Biochemist: Which surface does this minibinder cover on its target, coenzyme PQQ synthesis protein D from Ktedonobacterales?

The target is: MKEEQNILTDTSFPRLALKARVQIDKVTGQPILLYPEGVLLLNETGAAIVRLCDGSRSLLQIVEELSLQYRQSPAQIQPEIARYLVLLYRHSLLEIESSEFPSFH

The starting binder is: MSESESSLFSNADAYKLAEKLFKKSEEYLEEYKEDEEIDEESVELAEKAYKRFKKAVEEALEAGDYAEAIRILKRYARRLD

Structural biologist: It covers several strands, their connecting loops and one side of a helix. The structures and binding effects all come from computation, with nothing measured experimentally.

Biochemist: What does R78A do in the binder's tail?

Structural biologist: Computed binding goes down sharply. R78 pairs its backbone with target V39 and L41, and the variant has no reliable placement. Alanine could make those hydrogen bonds too, so the arginine side chain may help position the tail.

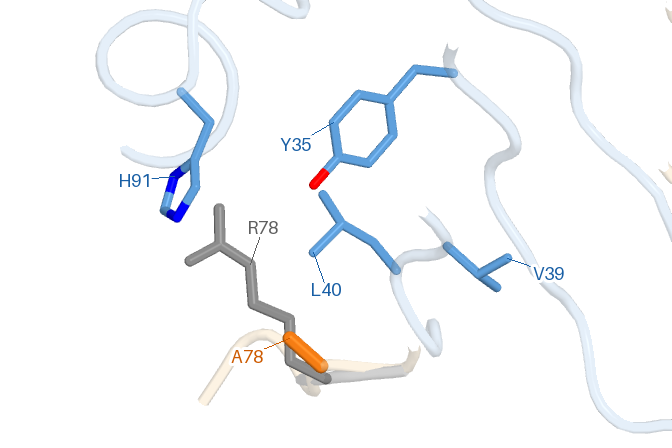
R78A near target V39, L40 and H91, with the old side chain gray, the new orange and target residues blue. Each close-up shows one of several predicted models, with close polar atoms joined by dashes; the description keeps to bonds found in a majority of the models.

Biochemist: And L45K with R79P?

Structural biologist: The modelled interaction gets weaker. Position 45, in helix 3, grazes target P36 either way. Proline loses R79's packing on target L41, although its tail neighbors gain contacts. It may constrain the tail awkwardly, but either mutation could be responsible.

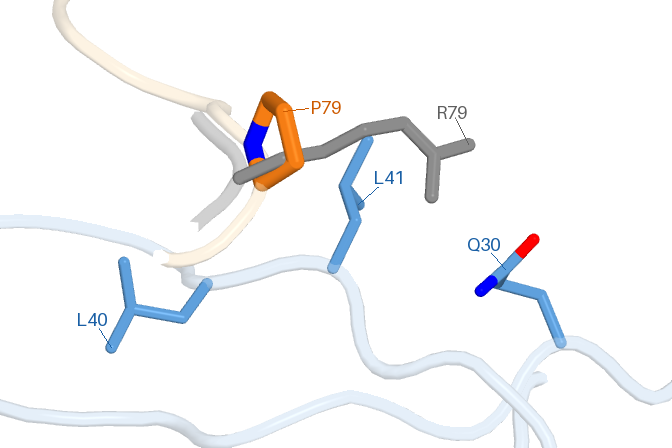
R79P beside target L40 and L41.

Biochemist: What about S42D and F53M in helix 3?

Structural biologist: The pair is predicted to improve binding and becomes the running best. Serine only skims target K19 and P36, whereas aspartate rests against P36, perhaps helped by the nearby positive charge. Binder L80 also gains target L87. Position 53 makes no lasting target contact, but could contribute indirectly.

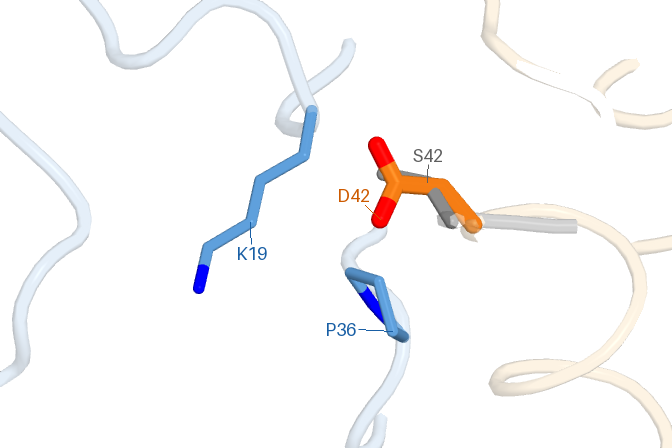
S42D beside target K19 and P36.

Biochemist: How does E31D in helix 2 fare?

Structural biologist: It is expected to enhance affinity, and is carried forward. The shorter side chain keeps its charge but gives up packing on target Q23, so the contacts don't explain the gain.

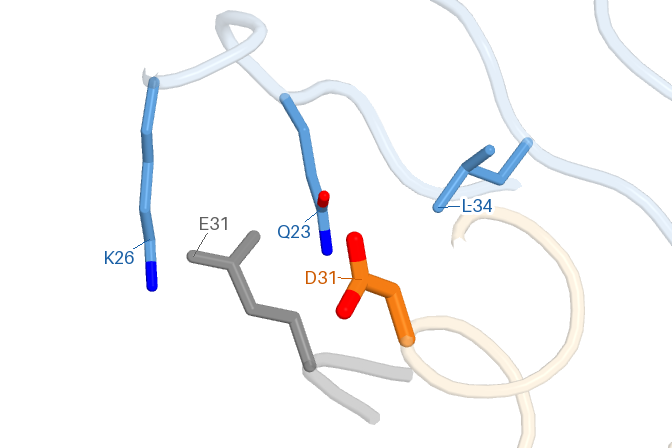
E31D near target Q23, K26 and L34.

Biochemist: And A46G with L80F?

Structural biologist: Computed binding goes down. Phenylalanine extends the tail's contacts from target L40, Y84 and L87 to L88 and H91, but glycine loses alanine's packing on target P36. That loss, or a more flexible helix 3, may outweigh the added contact.

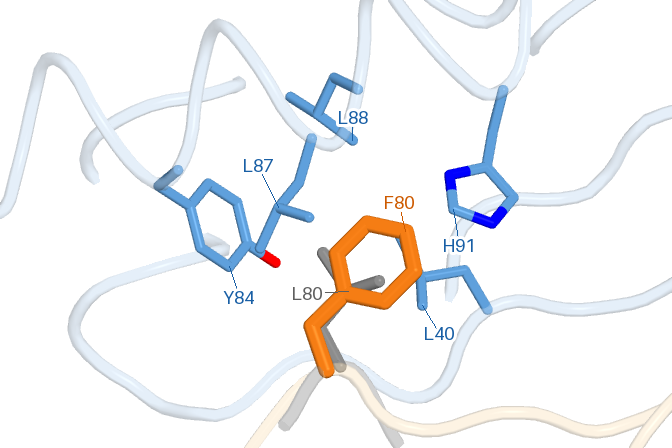
L80F among target L40, Y84, L87, L88 and H91.

Biochemist: What happens with E37Q, A46R and R78E?

Structural biologist: They are predicted to be strongly deleterious, leaving no dependable complex. Binder E37 loses the charge that pairs with target R21, a bulky residue replaces alanine against target P36, and position 78 reverses charge. Any of these could matter.

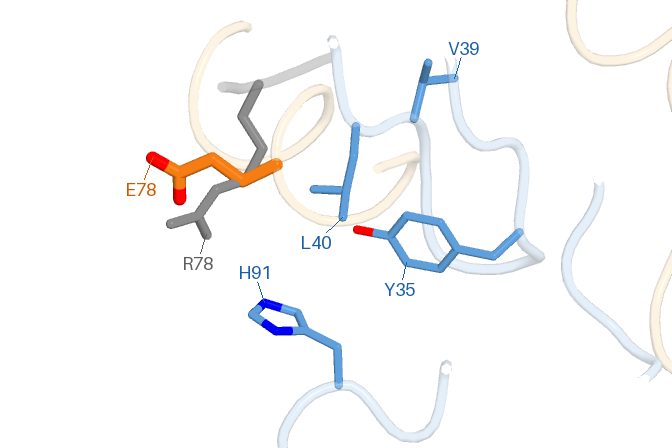
R78E overlaid on the earlier pose, near target V39, L40 and H91.

Biochemist: What about L45E alone?

Structural biologist: The modelled interaction gets much weaker, and the binder's placement becomes uncertain. Leucine hardly touches target P36, so lost contact explains little. Glutamate might be repelled by nearby target E37, or unsettle the binder's fold.

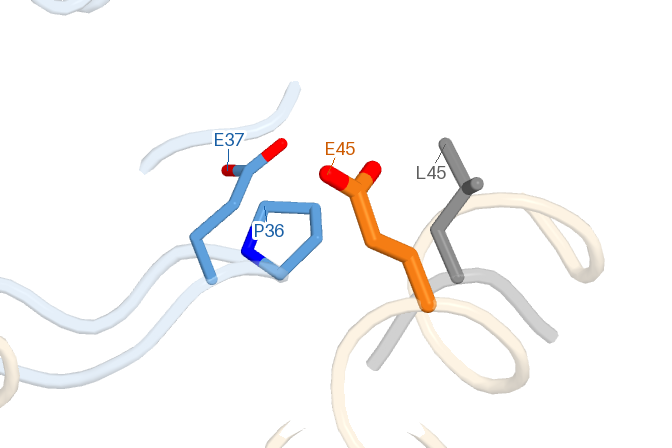
L45E overlaid on the earlier pose, near target P36 and E37.

Biochemist: And K24R, E36G and L80F together?

Structural biologist: Computed binding goes up, making this the running best. R24 in helix 2 keeps the salt bridge to target D25, loop position 36 still has no steady partner, and binder D31 gains a salt bridge to target K26. F80 again adds target L88 and H91, this time with binder A46 intact. The ring plausibly suits that largely hydrophobic patch, though its effect isn't isolated.

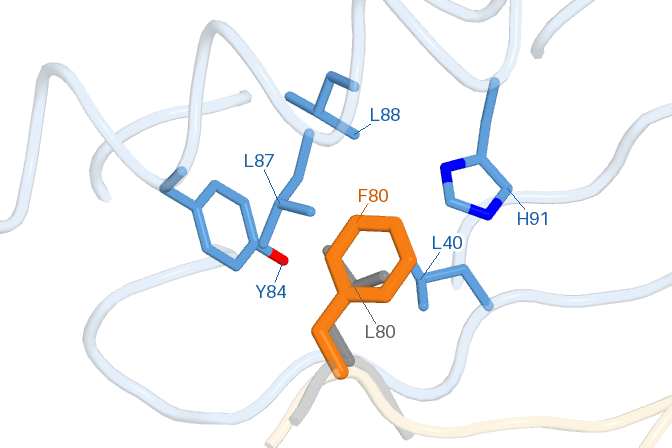
L80F against target L40, Y84, L87, L88 and H91.

Biochemist: How do A46G, A49I and R78E fare?

Structural biologist: They are predicted to impair binding severely. Isoleucine in helix 3 touches target E37 as alanine does, but glycine loosens contact with target P36. E78 loses the hydrogen bonds to target V39, L41 and H91, suggesting a poorly anchored tail.

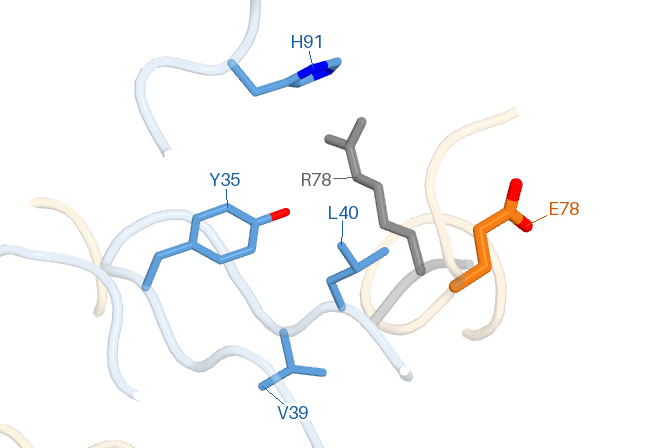
R78E near target V39, L40 and H91.

Biochemist: What about E27K, I38L and Y76W?

Structural biologist: Computed binding goes down steeply. K27 in helix 2 gains packing on target V27, and loop residue L38 still meets target R21. Tryptophan in helix 4 keeps tyrosine's contacts and adds a hydrogen bond to target E37's backbone. These contacts leave the loss unexplained.

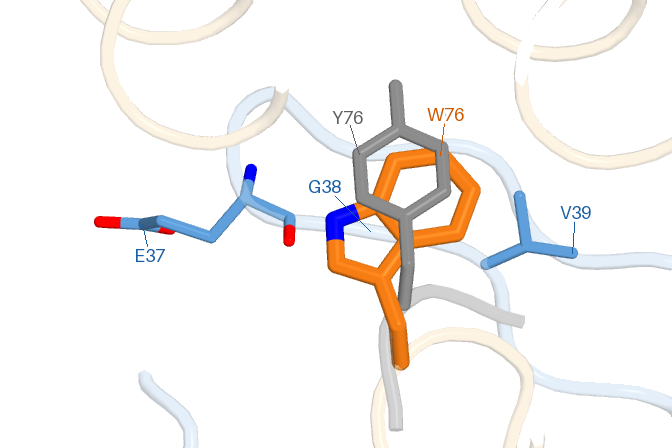
Y76W beside target E37, G38 and V39.

Biochemist: And R78Q with F80L?

Structural biologist: This variant is expected to reduce affinity. Glutamine preserves the backbone pairing, but both mutated positions lose target H91, and binder R79 comes off target L41. A looser hold by the tail is a plausible cause.

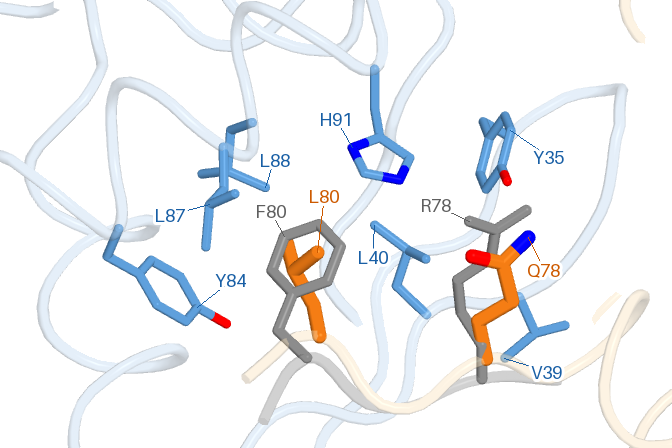
R78Q and F80L near target V39, L40, Y84 and H91.

Biochemist: What do L45K, Y76W and F80L do?

Structural biologist: The modelled interaction gets far weaker. K45 settles against target P36 and W76 retains tyrosine's contacts, but L80 loses target Y84 and H91. Binder R78 also loses target H91, and binder Y32 loses target Y35, so the damage may be distributed.

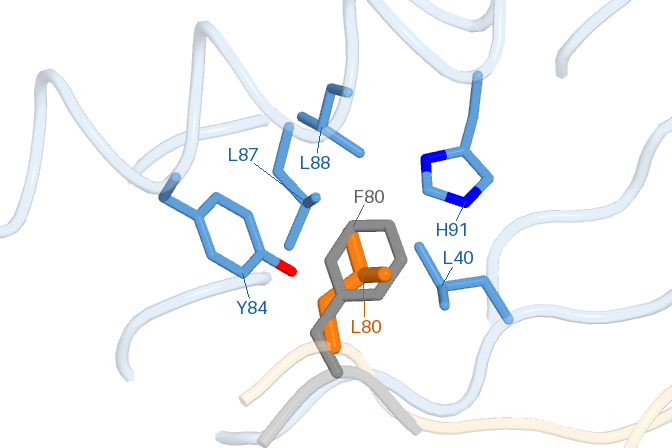
F80L among target L40, Y84, L87, L88 and H91.

Biochemist: How about Y28K, A77M and R79I?

Structural biologist: Computed binding falls a long way, with no trustworthy arrangement remaining. Y28 in helix 2 hydrogen-bonds to target D25 and lies across target I32, L34 and V39, a double role lysine probably cannot fill. The tail mutations beside target L41 may also contribute.

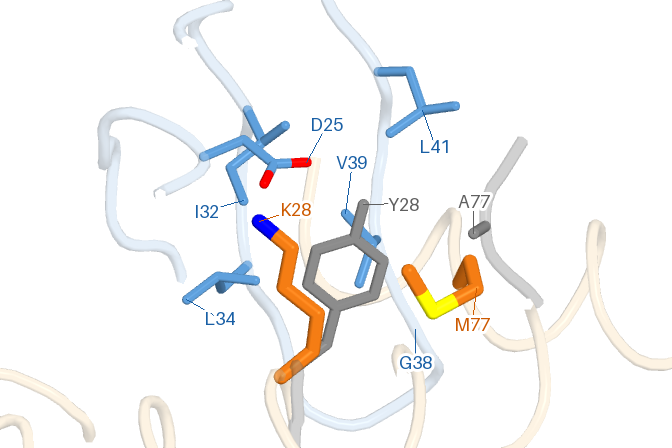
Y28K and A77M overlaid on the earlier pose, near target D25, I32, L34 and V39.

Biochemist: And R24K, D42M and R78I?

Structural biologist: They are expected to reduce affinity greatly, and the binder finds no convincing position. Lysine at 24 bridges to target D25 in earlier designs, so I suspect the others more. Methionine removes an acid beside target K19, and isoleucine's side chain cannot hydrogen-bond to target H91.

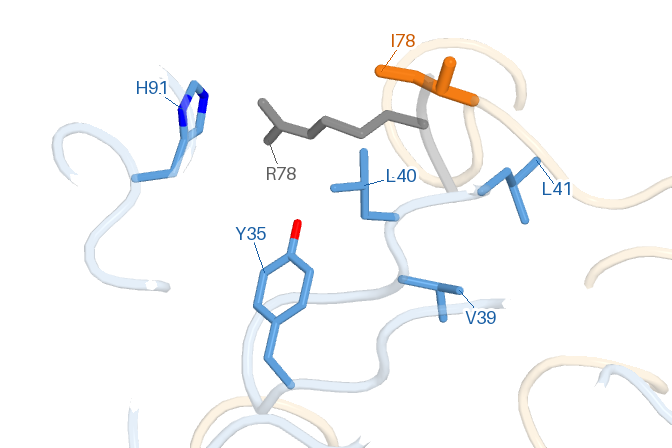
R78I overlaid on the earlier pose, near target V39, L41 and H91.

Biochemist: What follows from Y32Q, D42Q and Y76D?

Structural biologist: A much weaker modelled interaction, without a clear docking position. Y32 in helix 2 hydrogen-bonds to target K19's backbone and covers target L34, Y35 and P36, while binder Y76 rests on target E37 and G38. Removing both rings probably uncovers that loop, and aspartate may repel its glutamate. D42Q also removes a charge near target K19.

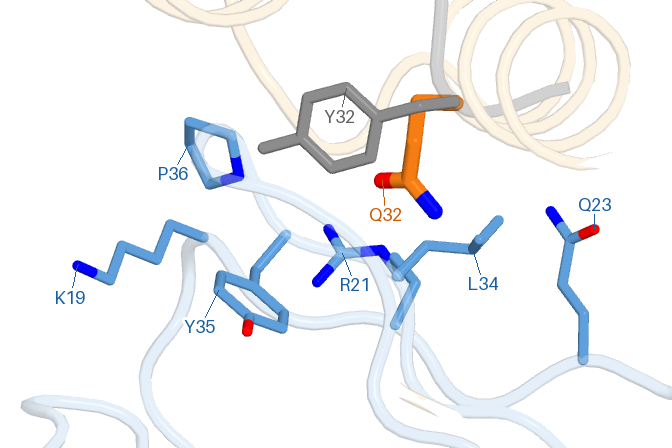
Y32Q overlaid on the earlier pose, near target K19, L34, Y35 and P36.

Biochemist: What about D35M, I38L and R79L?

Structural biologist: The combination is predicted to be highly deleterious, and its placement is unreliable. Binder loop residues D35 and I38 both contact target R21, and methionine cannot keep the salt bridge. The leucines might also alter packing on target R21 and L41.

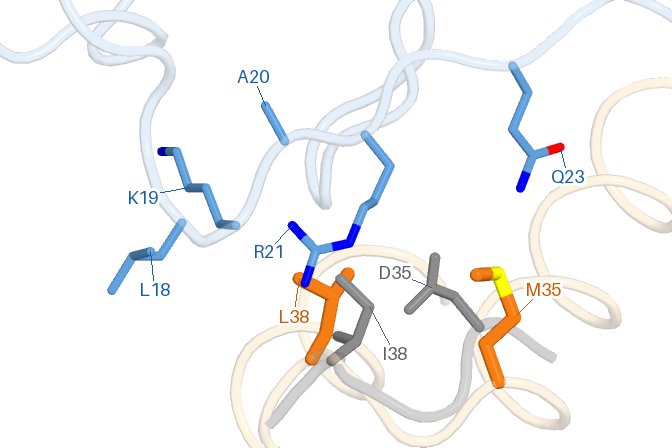
D35M and I38L overlaid on the earlier pose, near target K19 and R21.

Biochemist: And Y32E, E37D and A77V?

Structural biologist: Computed binding drops heavily, leaving the complex poorly defined. Binder E37 and A77 only brush the target in the running best, so the likeliest cause is exchanging Y32's ring for a charge beside hydrophobic target L34 and P36.

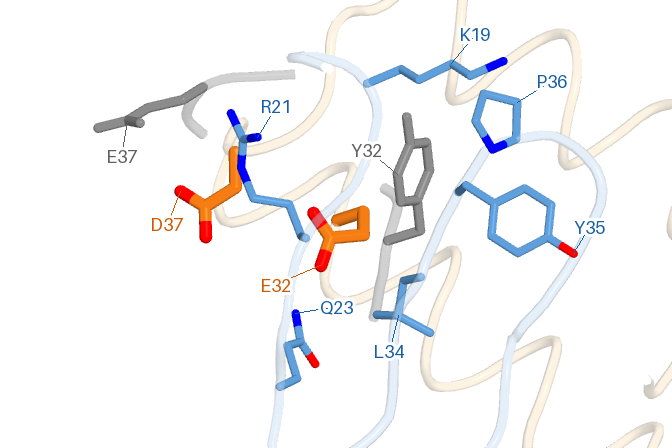
Y32E and E37D overlaid on the earlier pose, near target R21, L34 and P36.

Biochemist: How do Y28F, D31A and R78Y fare?

Structural biologist: They are predicted to impair binding greatly. F28 keeps its packing and Y78 its backbone pairing, but the hydrogen bonds to target D25 and H91 disappear, along with the salt bridge to target K26. Packing alone seems unable to replace those polar contacts.

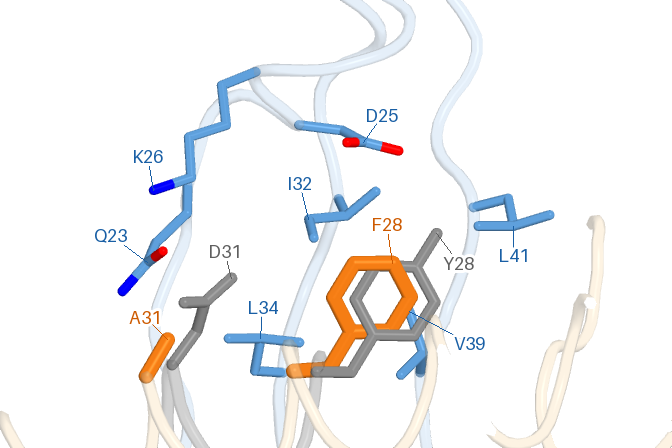
Y28F and D31A near target D25, K26, I32 and L34.

Biochemist: Which design is best overall?

Structural biologist: The one carrying K24R, E31D, E36G, S42D, F53M and L80F, whose computed binding is far stronger than the starting binder's.

Its sequence is: MSESESSLFSNADAYKLAEKLFKRSEEYLEDYKEDGEIDEEDVELAEKAYKRMKKAVEEALEAGDYAEAIRILKRYARRFD

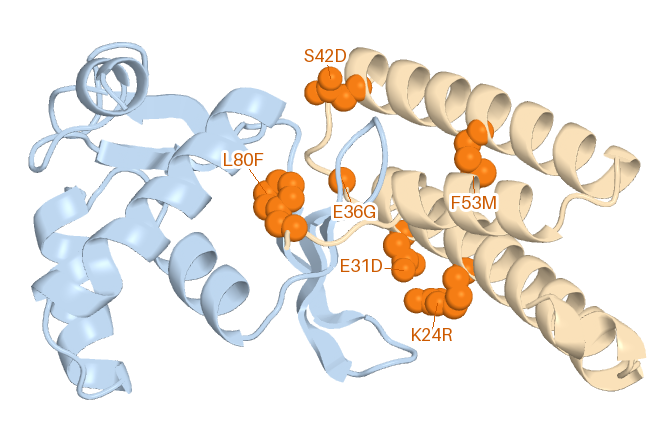
The final complex, with the target pale blue, the binder pale orange and side chains that differ from the start as orange spheres.

Biochemist: So what does this target want from a binder?

Structural biologist: The predictions favor tyrosines at binder positions 28 and 32, combining packing with hydrogen bonds, and another at 76 against the target's loop. They favor complementary charges too: a base at 24 for target D25, and aspartates at 31, 35 and 42 near target K26, R21 and K19, respectively. The tail does best pairing its backbone with target V39 and L41, with arginine at 78 and phenylalanine at 80 reaching the target's helix. Alanine at 46 suits target P36.

The clearest things to avoid are alanine at 78 and glutamate at 45, each predicted to be very deleterious alone. Variants that replace those tyrosines, change R78 in other ways or put glycine at 46 also fare worse, though those preferences, like most here, are inferred from combined mutations.